# Designing a minibinder against ADP-ribose pyrophosphatase

The target is an ADP-ribose pyrophosphatase from a candidate-phylum bacterium, possibly just one domain of it.

Target sequence: MKTPEKLLSRRLGYKGKNITVFRDIISLKGRKLKRDLITHPGSAVILPILDLKNKTIILIRQYRYAAKMYMIEAPAGTRDKGESTLACAKREIMEETGYKARRFKKIVNFYPTPGVMNENMDVYIATGLTPAVKKPDWDEDIEVIEITLDKALNLIEKGKIRDAKTITSLLMLERLLNSKGKKPHL

Starting binder, 69 residues: DDEDSLEAELQILFIMLDDDGDEDGEWGLVFDDDEDPAAARAELRRRARELADRFDSETAAYYKSKLDR

Predicted structure:
């Protein structure tokens, strides 16, 4: 397959737990350019639907060191080695919310920041929630929030939800509900 | 349950059951490892038909036509 930018060399800049930073030299139209690349294993994002009738979902609130603030987010996590995003979603919903879900549906896939890193995110809605056999959480760092979809969308509008993956997931769910689920009449 | 609640649940079930444009099956509905996929899918379809029947006959027919495709 033909690509516009061909890797010529790669130098390791930093290797952390979840990210690796490389300096790449690439060829573009016969010229050499530097590309800084952050690699990431990929993530799963979950919108747990607790009550289908009221469209009540589960979000979490947690401190984000990089932003120096508490953020309201969809439950999410980084894939472990060899883990599919579905397996990751099943694990992360339980770890972060204390719920297990019977059914998952992928609704969107995206790159949050392709200009700097290759993190890729799969978003699942999850239904059939029951309390997990494993202790749900004692982690005092995560607050579990039950909220209707409409109220969550209002929080986006008011600038109270500022996390990109959460905004993307909520807006996509709203779009799908309006386009695939409603009888067309006005 | 009012019509808004019935419609909301039905909308979510339609999203779960939707395979339109999923040629490779990558975005299909996924179940617990111990579930039979066909049986689990049939359960969701039966629930959706039950909900559709709670609407007037014209609306019910519309929703059922989406399920029978």
């Amino acid at each position: 397959m033909k690509t516009p930018e061909k890797l010529l060399s790669r130098r390791l800049g930093y290797k952390g737990k979840n990210i690796t930073v490389f300096r790449d030299i690439i060829s573009l139209k016969g010229r050499k350019l530097k590309r800084d690349l952050i690699t990431h294993p990929g993530s799963a994002v979950i919108l747990p639907i607790l009550d289908l009738k009221n469209k009540t979902i589960i979000l979490i609130r947690q401190y984000r060191y990089a932003a120096k603030m508490y953020m309201i987010e969809a439950p999410a996590g980084t894939r472990d080695k060899g883990e599919s995003t579905l397996a990751c979603a099943k694990r992360e919903i339980m770890e972060e919310t204390g719920y297990k879900a019977r059914r998952f549906k992928k609704i969107v896939n995206f790159y949050p920041t392709p200009g700097v890193m290759n993190e890729n995110m799969d978003v699942y809605i999850a239904t059939g929630l029951t309390p997990a056999v494993k202790k749900p959480d004692w982690d005092e760092d995560i607050e579990v929030i039950e909220i209707t979809l409409d109220k969550a969308l209002n929080l986006i509008e008011k600038g109270k939800i500022r996390d990109a993956k959460t905004i993307t997931s909520l807006l996509m769910l709203e779009r799908l509900l309006n386009s695939k689920g409603k009888k067309p009449h006005l | 349950d009012d019509e808004d609640s019935l419609e909301a649940e039905l909308q979510i079930l339609f999203i779960m059951l939707d395979d339109d444009g999923d040629e490779d099956g990558e975005w299909g509905l996924v179940f617990d490892d111990d579930e039979d996929p066909a049986a689990a899918r049939a359960e969701l379809r039966r629930r959706a038909r039950e909900l559709a029947d709670r609407f007037d006959s014209e609306t019910a027919a519309y929703y059922k036509s989406k399920l029978d495709r």

The site combines a hydrophobic patch (target Ile49, Leu52, Ile125, Leu176 and Leu177) with a largely basic strand around Arg102 to Asn109. The binder's first helix covers the patch, and the following loop runs along the strand. All structures and binding effects here are computed, and would take experiments to confirm.

## 1. Position 13

With proline in place of binder Leu13, the modelled interface deteriorates sharply, and no reliable pose emerges. Leucine only grazes target Leu52, so the likely cause is structural: proline lacks the backbone NH that the first helix needs.

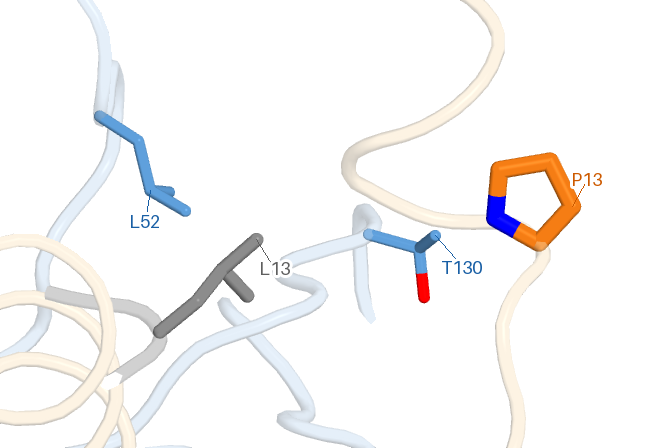
Proline in place of Leu13, overlaid on the parent pose near target Leu52 and Thr130, with the old side chain gray, the new orange and target residues blue. In every panel, a dashed line is a polar contact in that particular model; some don't hold up in repeat predictions, and the text doesn't count them.

## 2. Position 44

Phenylalanine in place of Leu44 is predicted to bind worse. Both side chains rest against target Arg103 from the second helix, but binder Asp1 loses its salt bridge to target Lys53. The larger ring may shift the binder without reaching a new partner.

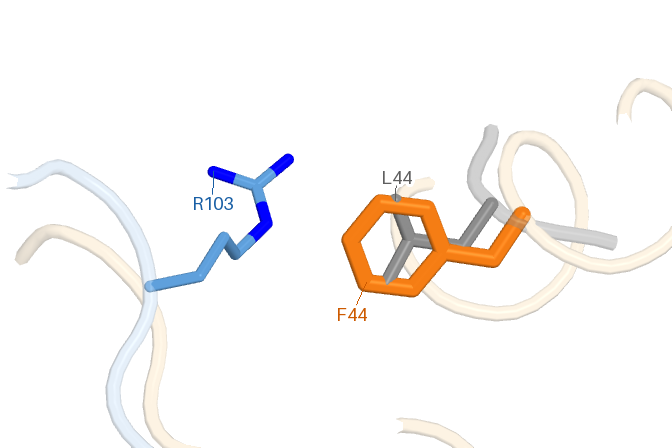
Phenylalanine in place of Leu44, beside target Arg103.

## 3. Positions 27, 28 and 44

This round puts glutamate in place of Trp27, glutamine in place of Gly28 and tryptophan in place of Leu44. Predicted binding is far worse, with no dependable pose. Trp27 lies across target Lys106 to Asn109, a surface glutamate could hardly cover, though any of the mutations may contribute.

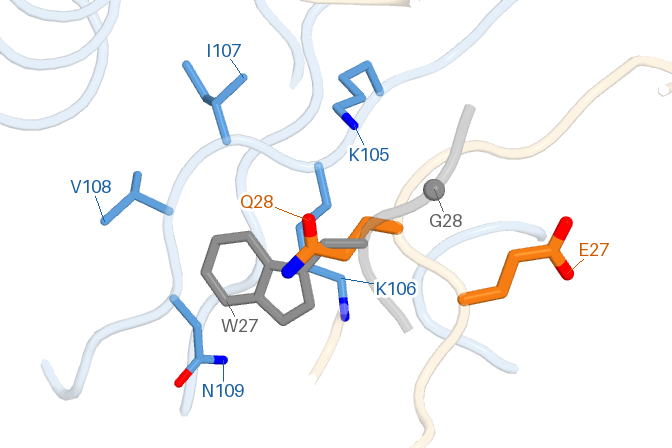
Glutamate in place of Trp27 and glutamine in place of Gly28, overlaid on the parent pose near target Lys105 to Asn109.

## 4. Position 16

Leucine in place of Met16 improves the modelled interface. It keeps target Ile125 and Thr127 while giving up Arg103 and Lys105, and binder Leu29 and Val30 gain contacts with the target strand. The compact, branched side chain may let the loop settle closer. This becomes the parent sequence.

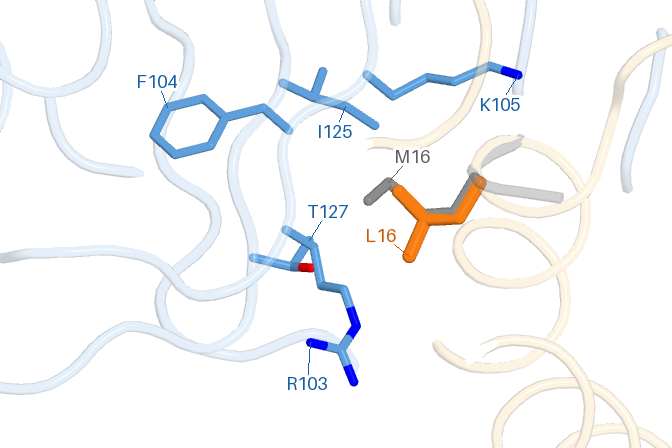
Leucine in place of Met16, with target Arg103 to Lys105, Ile125 and Thr127.

## 5. Positions 9, 27 and 59

Tyrosine in place of both Glu9 and Trp27, with aspartate in place of Thr59, is predicted to bind far worse. Tyr9 keeps the same partners, and Asp59 trades a hydrogen bond to target Lys183 for a salt bridge. The smaller ring at 27 no longer reaches target Asn109, a possible cause that this combination cannot isolate.

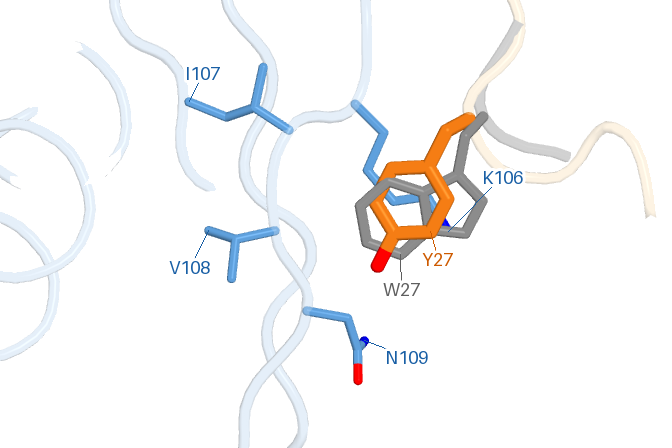
Tyrosine in place of Trp27, along target Lys106 to Asn109.

## 6. Position 15

The modelled interface deteriorates greatly with lysine in place of Ile15. Isoleucine sits against target Leu176 and Leu177, whereas lysine touches Ile107 and Leu176, and neighbouring contacts rearrange. Placing a charge among these nonpolar side chains is probably costly.

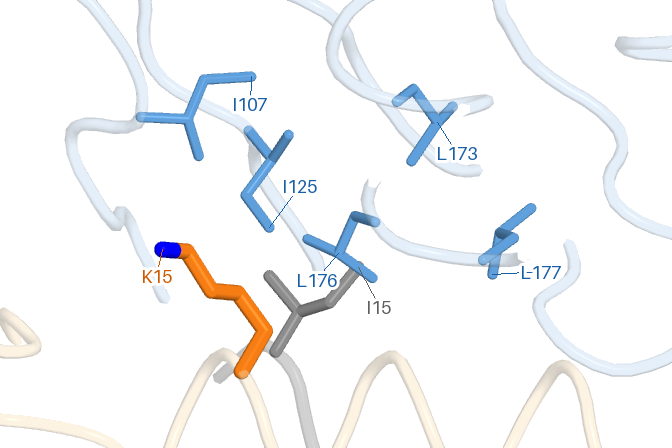
Lysine in place of Ile15, among target Ile107, Ile125, Leu173, Leu176 and Leu177.

## 7. Position 11

With leucine in place of Gln11, the design is predicted to bind better. Glutamine meets target Gly181 and Lys182, while leucine keeps Gly181 and reaches Leu177 and Lys180. This plausibly extends the helix's hydrophobic face onto the patch. The mutation joins the parent sequence.

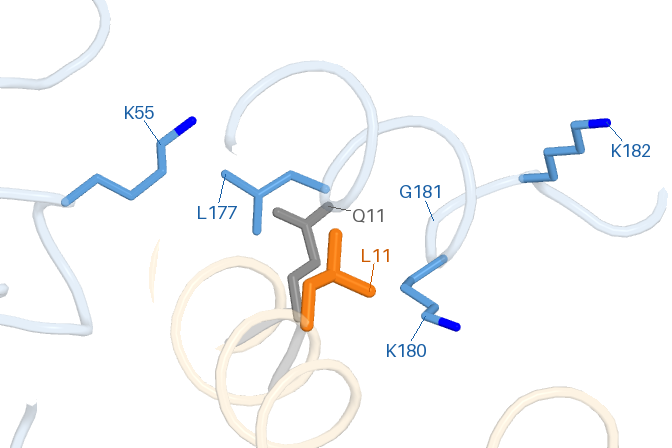
Leucine in place of Gln11, near target Leu177 and Lys180 to Lys182.

## 8. Position 5

Glutamine in place of Ser5 leaves predicted binding about the same. It stays against target Lys53 and adds a hydrogen bond to Asn54, which may do little better than water at this edge of the site. Ser5 stays.

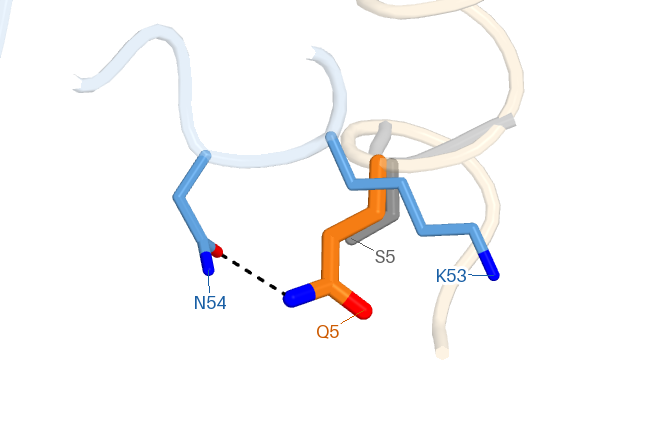
Glutamine in place of Ser5, beside target Lys53 and Asn54.

## 9. Positions 32, 35 and 44

Isoleucine in place of both Asp32 and Glu35, plus asparagine in place of Leu44, makes the modelled interface deteriorate badly. Ile32 keeps the backbone hydrogen bond to target Arg102 and adds packing, but the acids' salt bridges to Arg102 and Arg103 vanish. Asn44 has no lasting target contact. Lost charge pairing is a likely explanation, although the effects cannot be separated.

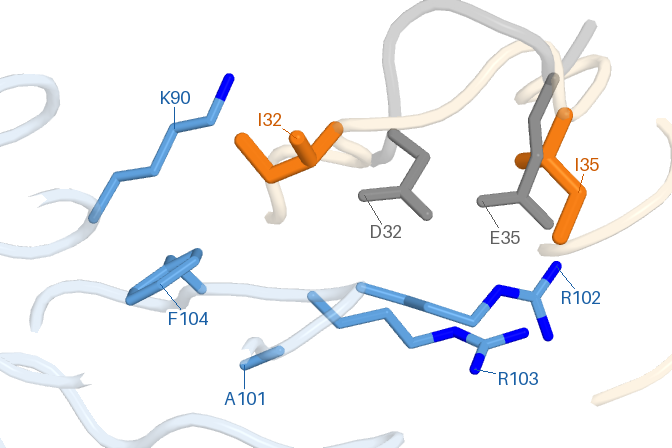
Isoleucine in place of Asp32 and Glu35, near target Lys90 and Ala101 to Phe104.

## 10. Position 12

Predicted binding holds roughly level with phenylalanine in place of Ile12. The ring keeps target Ile49 and Leu52 and also reaches Lys55, Leu173 and Leu177. There seems to be room for it, but the extra contacts bring no clear gain, and Ile12 is retained.

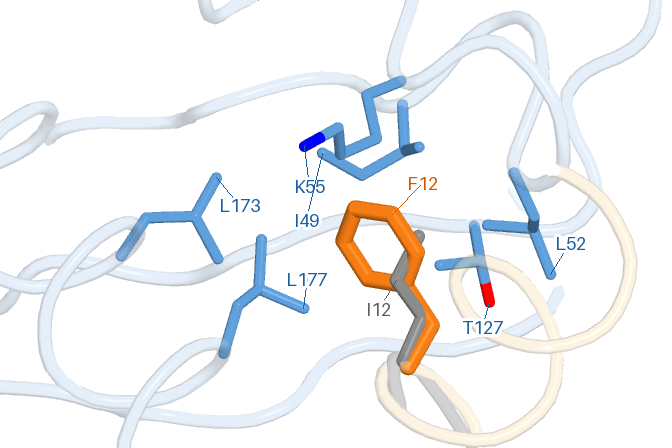
Phenylalanine in place of Ile12, with target Ile49, Leu52, Lys55, Leu173 and Leu177.

## 11. Positions 4, 14 and 29

With alanine in place of Asp4, methionine in place of Phe14 and valine in place of Leu29, the modelled interface improves. Position 4 stays clear of the target, 14 still meets target Lys180, and 29 still meets Arg103. Binder Tyr63 gains a contact with target Gly181, but these small differences do not explain the result or single out a mutation. All three enter the parent sequence.

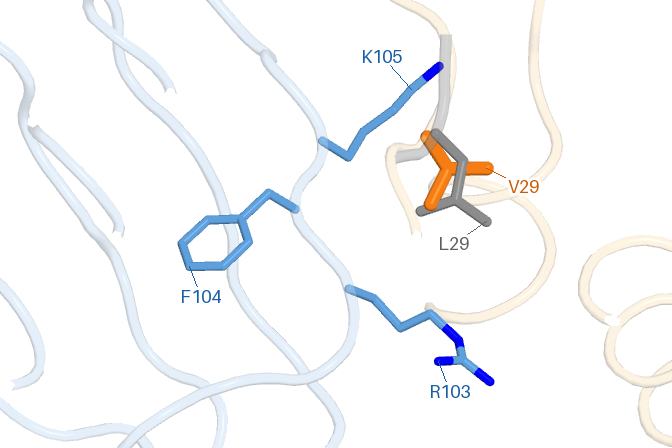
Valine in place of Leu29, beside target Arg103 to Lys105.

## 12. Positions 5, 6 and 30

Glutamate in place of Ser5, valine in place of Leu6 and threonine in place of Val30 make little difference to predicted binding. Glu5 touches target Lys53 without forming a salt bridge, and position 6 remains off the interface. Thr30 keeps valine's contacts and adds a hydrogen bond to the backbone of target Phe104. None is kept.

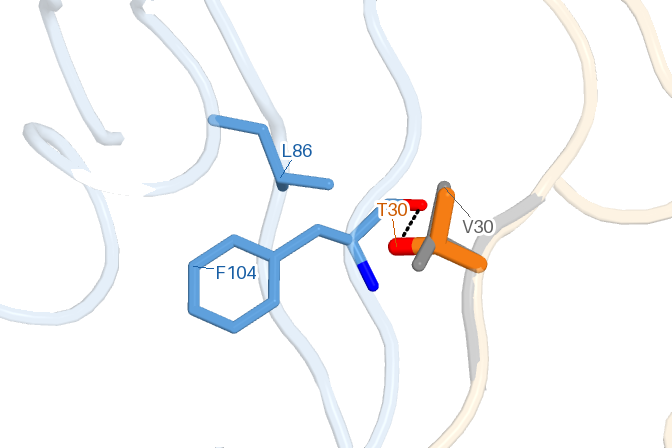
Threonine in place of Val30, with target Leu86 and Phe104.

## 13. Position 30

On its own, threonine in place of Val30 leaves the modelled interface essentially unchanged. Like the similarly shaped valine, it touches target Leu86 and pairs backbone to backbone with Phe104. The extra hydrogen bond does not recur, and Val30 remains.

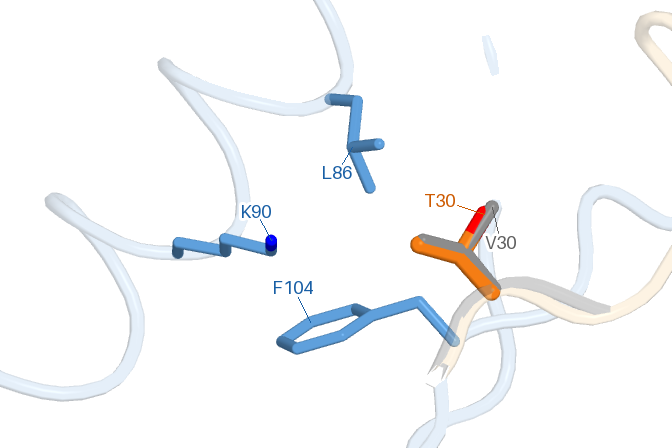
Threonine alone in place of Val30, near target Leu86, Lys90 and Phe104.

## 14. Position 28

Alanine in place of Gly28 is predicted to bind about as well as the parent sequence. Both merely brush target Phe104 and Lys105, so a methyl group appears tolerated but adds little. Glycine stays.

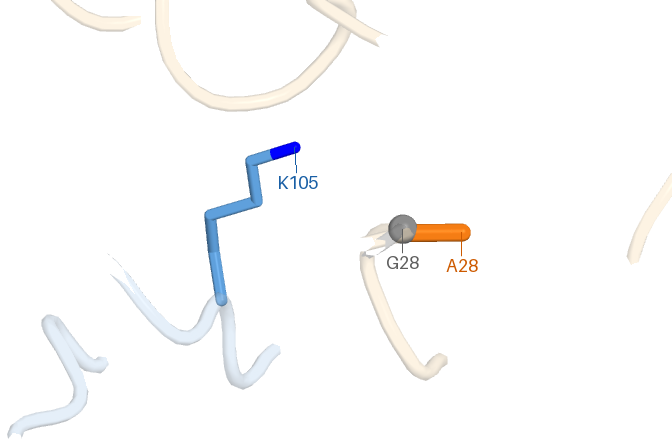
Alanine in place of Gly28, beside target Lys105.

## 15. Position 24

Asparagine in place of Asp24 has no clear effect on predicted binding. Neither holds a contact with the target, which probably explains why this loop charge is dispensable. The mutation is not carried forward.

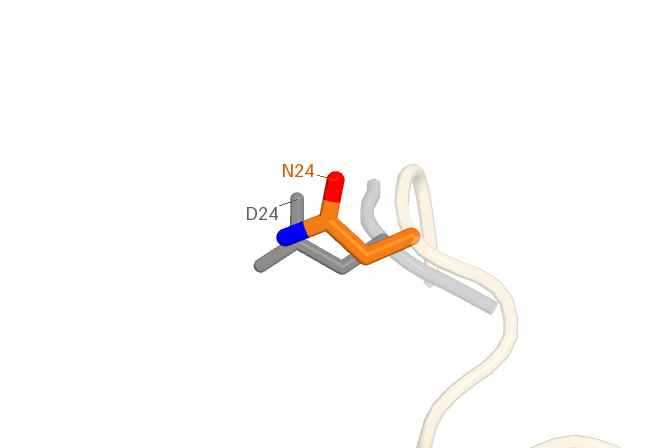
Asparagine in place of Asp24, with no target residue close enough to show.

## The final design

The best design comes from round 11 and carries Ala4, Leu11, Met14, Leu16 and Val29. It is predicted to bind far better than the start, with a confidently modelled interface.

Final sequence: DDEASLEAELLILMILLDDDGDEDGEWGVVFDDDEDPAAARAELRRRARELADRFDSETAAYYKSKLDR

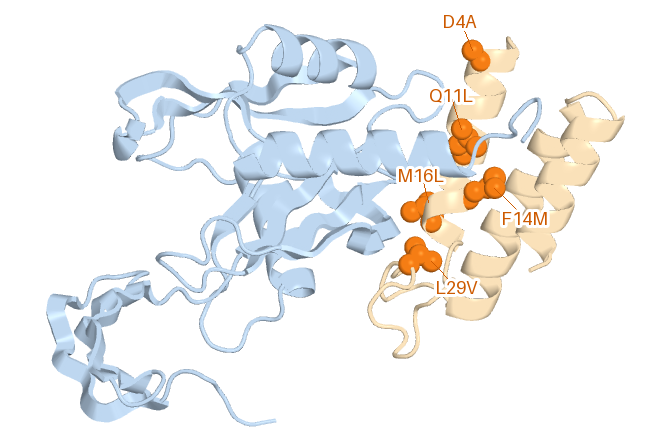
The final complex, with the target pale blue, the binder pale orange and the changed side chains as orange spheres.

## What the target wants

The predictions favor an unbroken first helix with nonpolar side chains on the hydrophobic patch: leucine at binder positions 11 and 16, isoleucine at 15, and isoleucine or phenylalanine at 12.

Along the target strand, they favor keeping binder Trp27, the backbone pairing at 30 and 32, and the acids at 32 and 35 facing the target's arginines. The side-chain preferences here rest on combined mutations and are less certain. Binder Asp18 also pairs with target Lys180, and the third helix meets Lys182, though neither contact is tested alone.

The models argue against proline at 13, lysine at 15 and phenylalanine at 44. Added contacts at 5 and 12 bring no predicted benefit by themselves.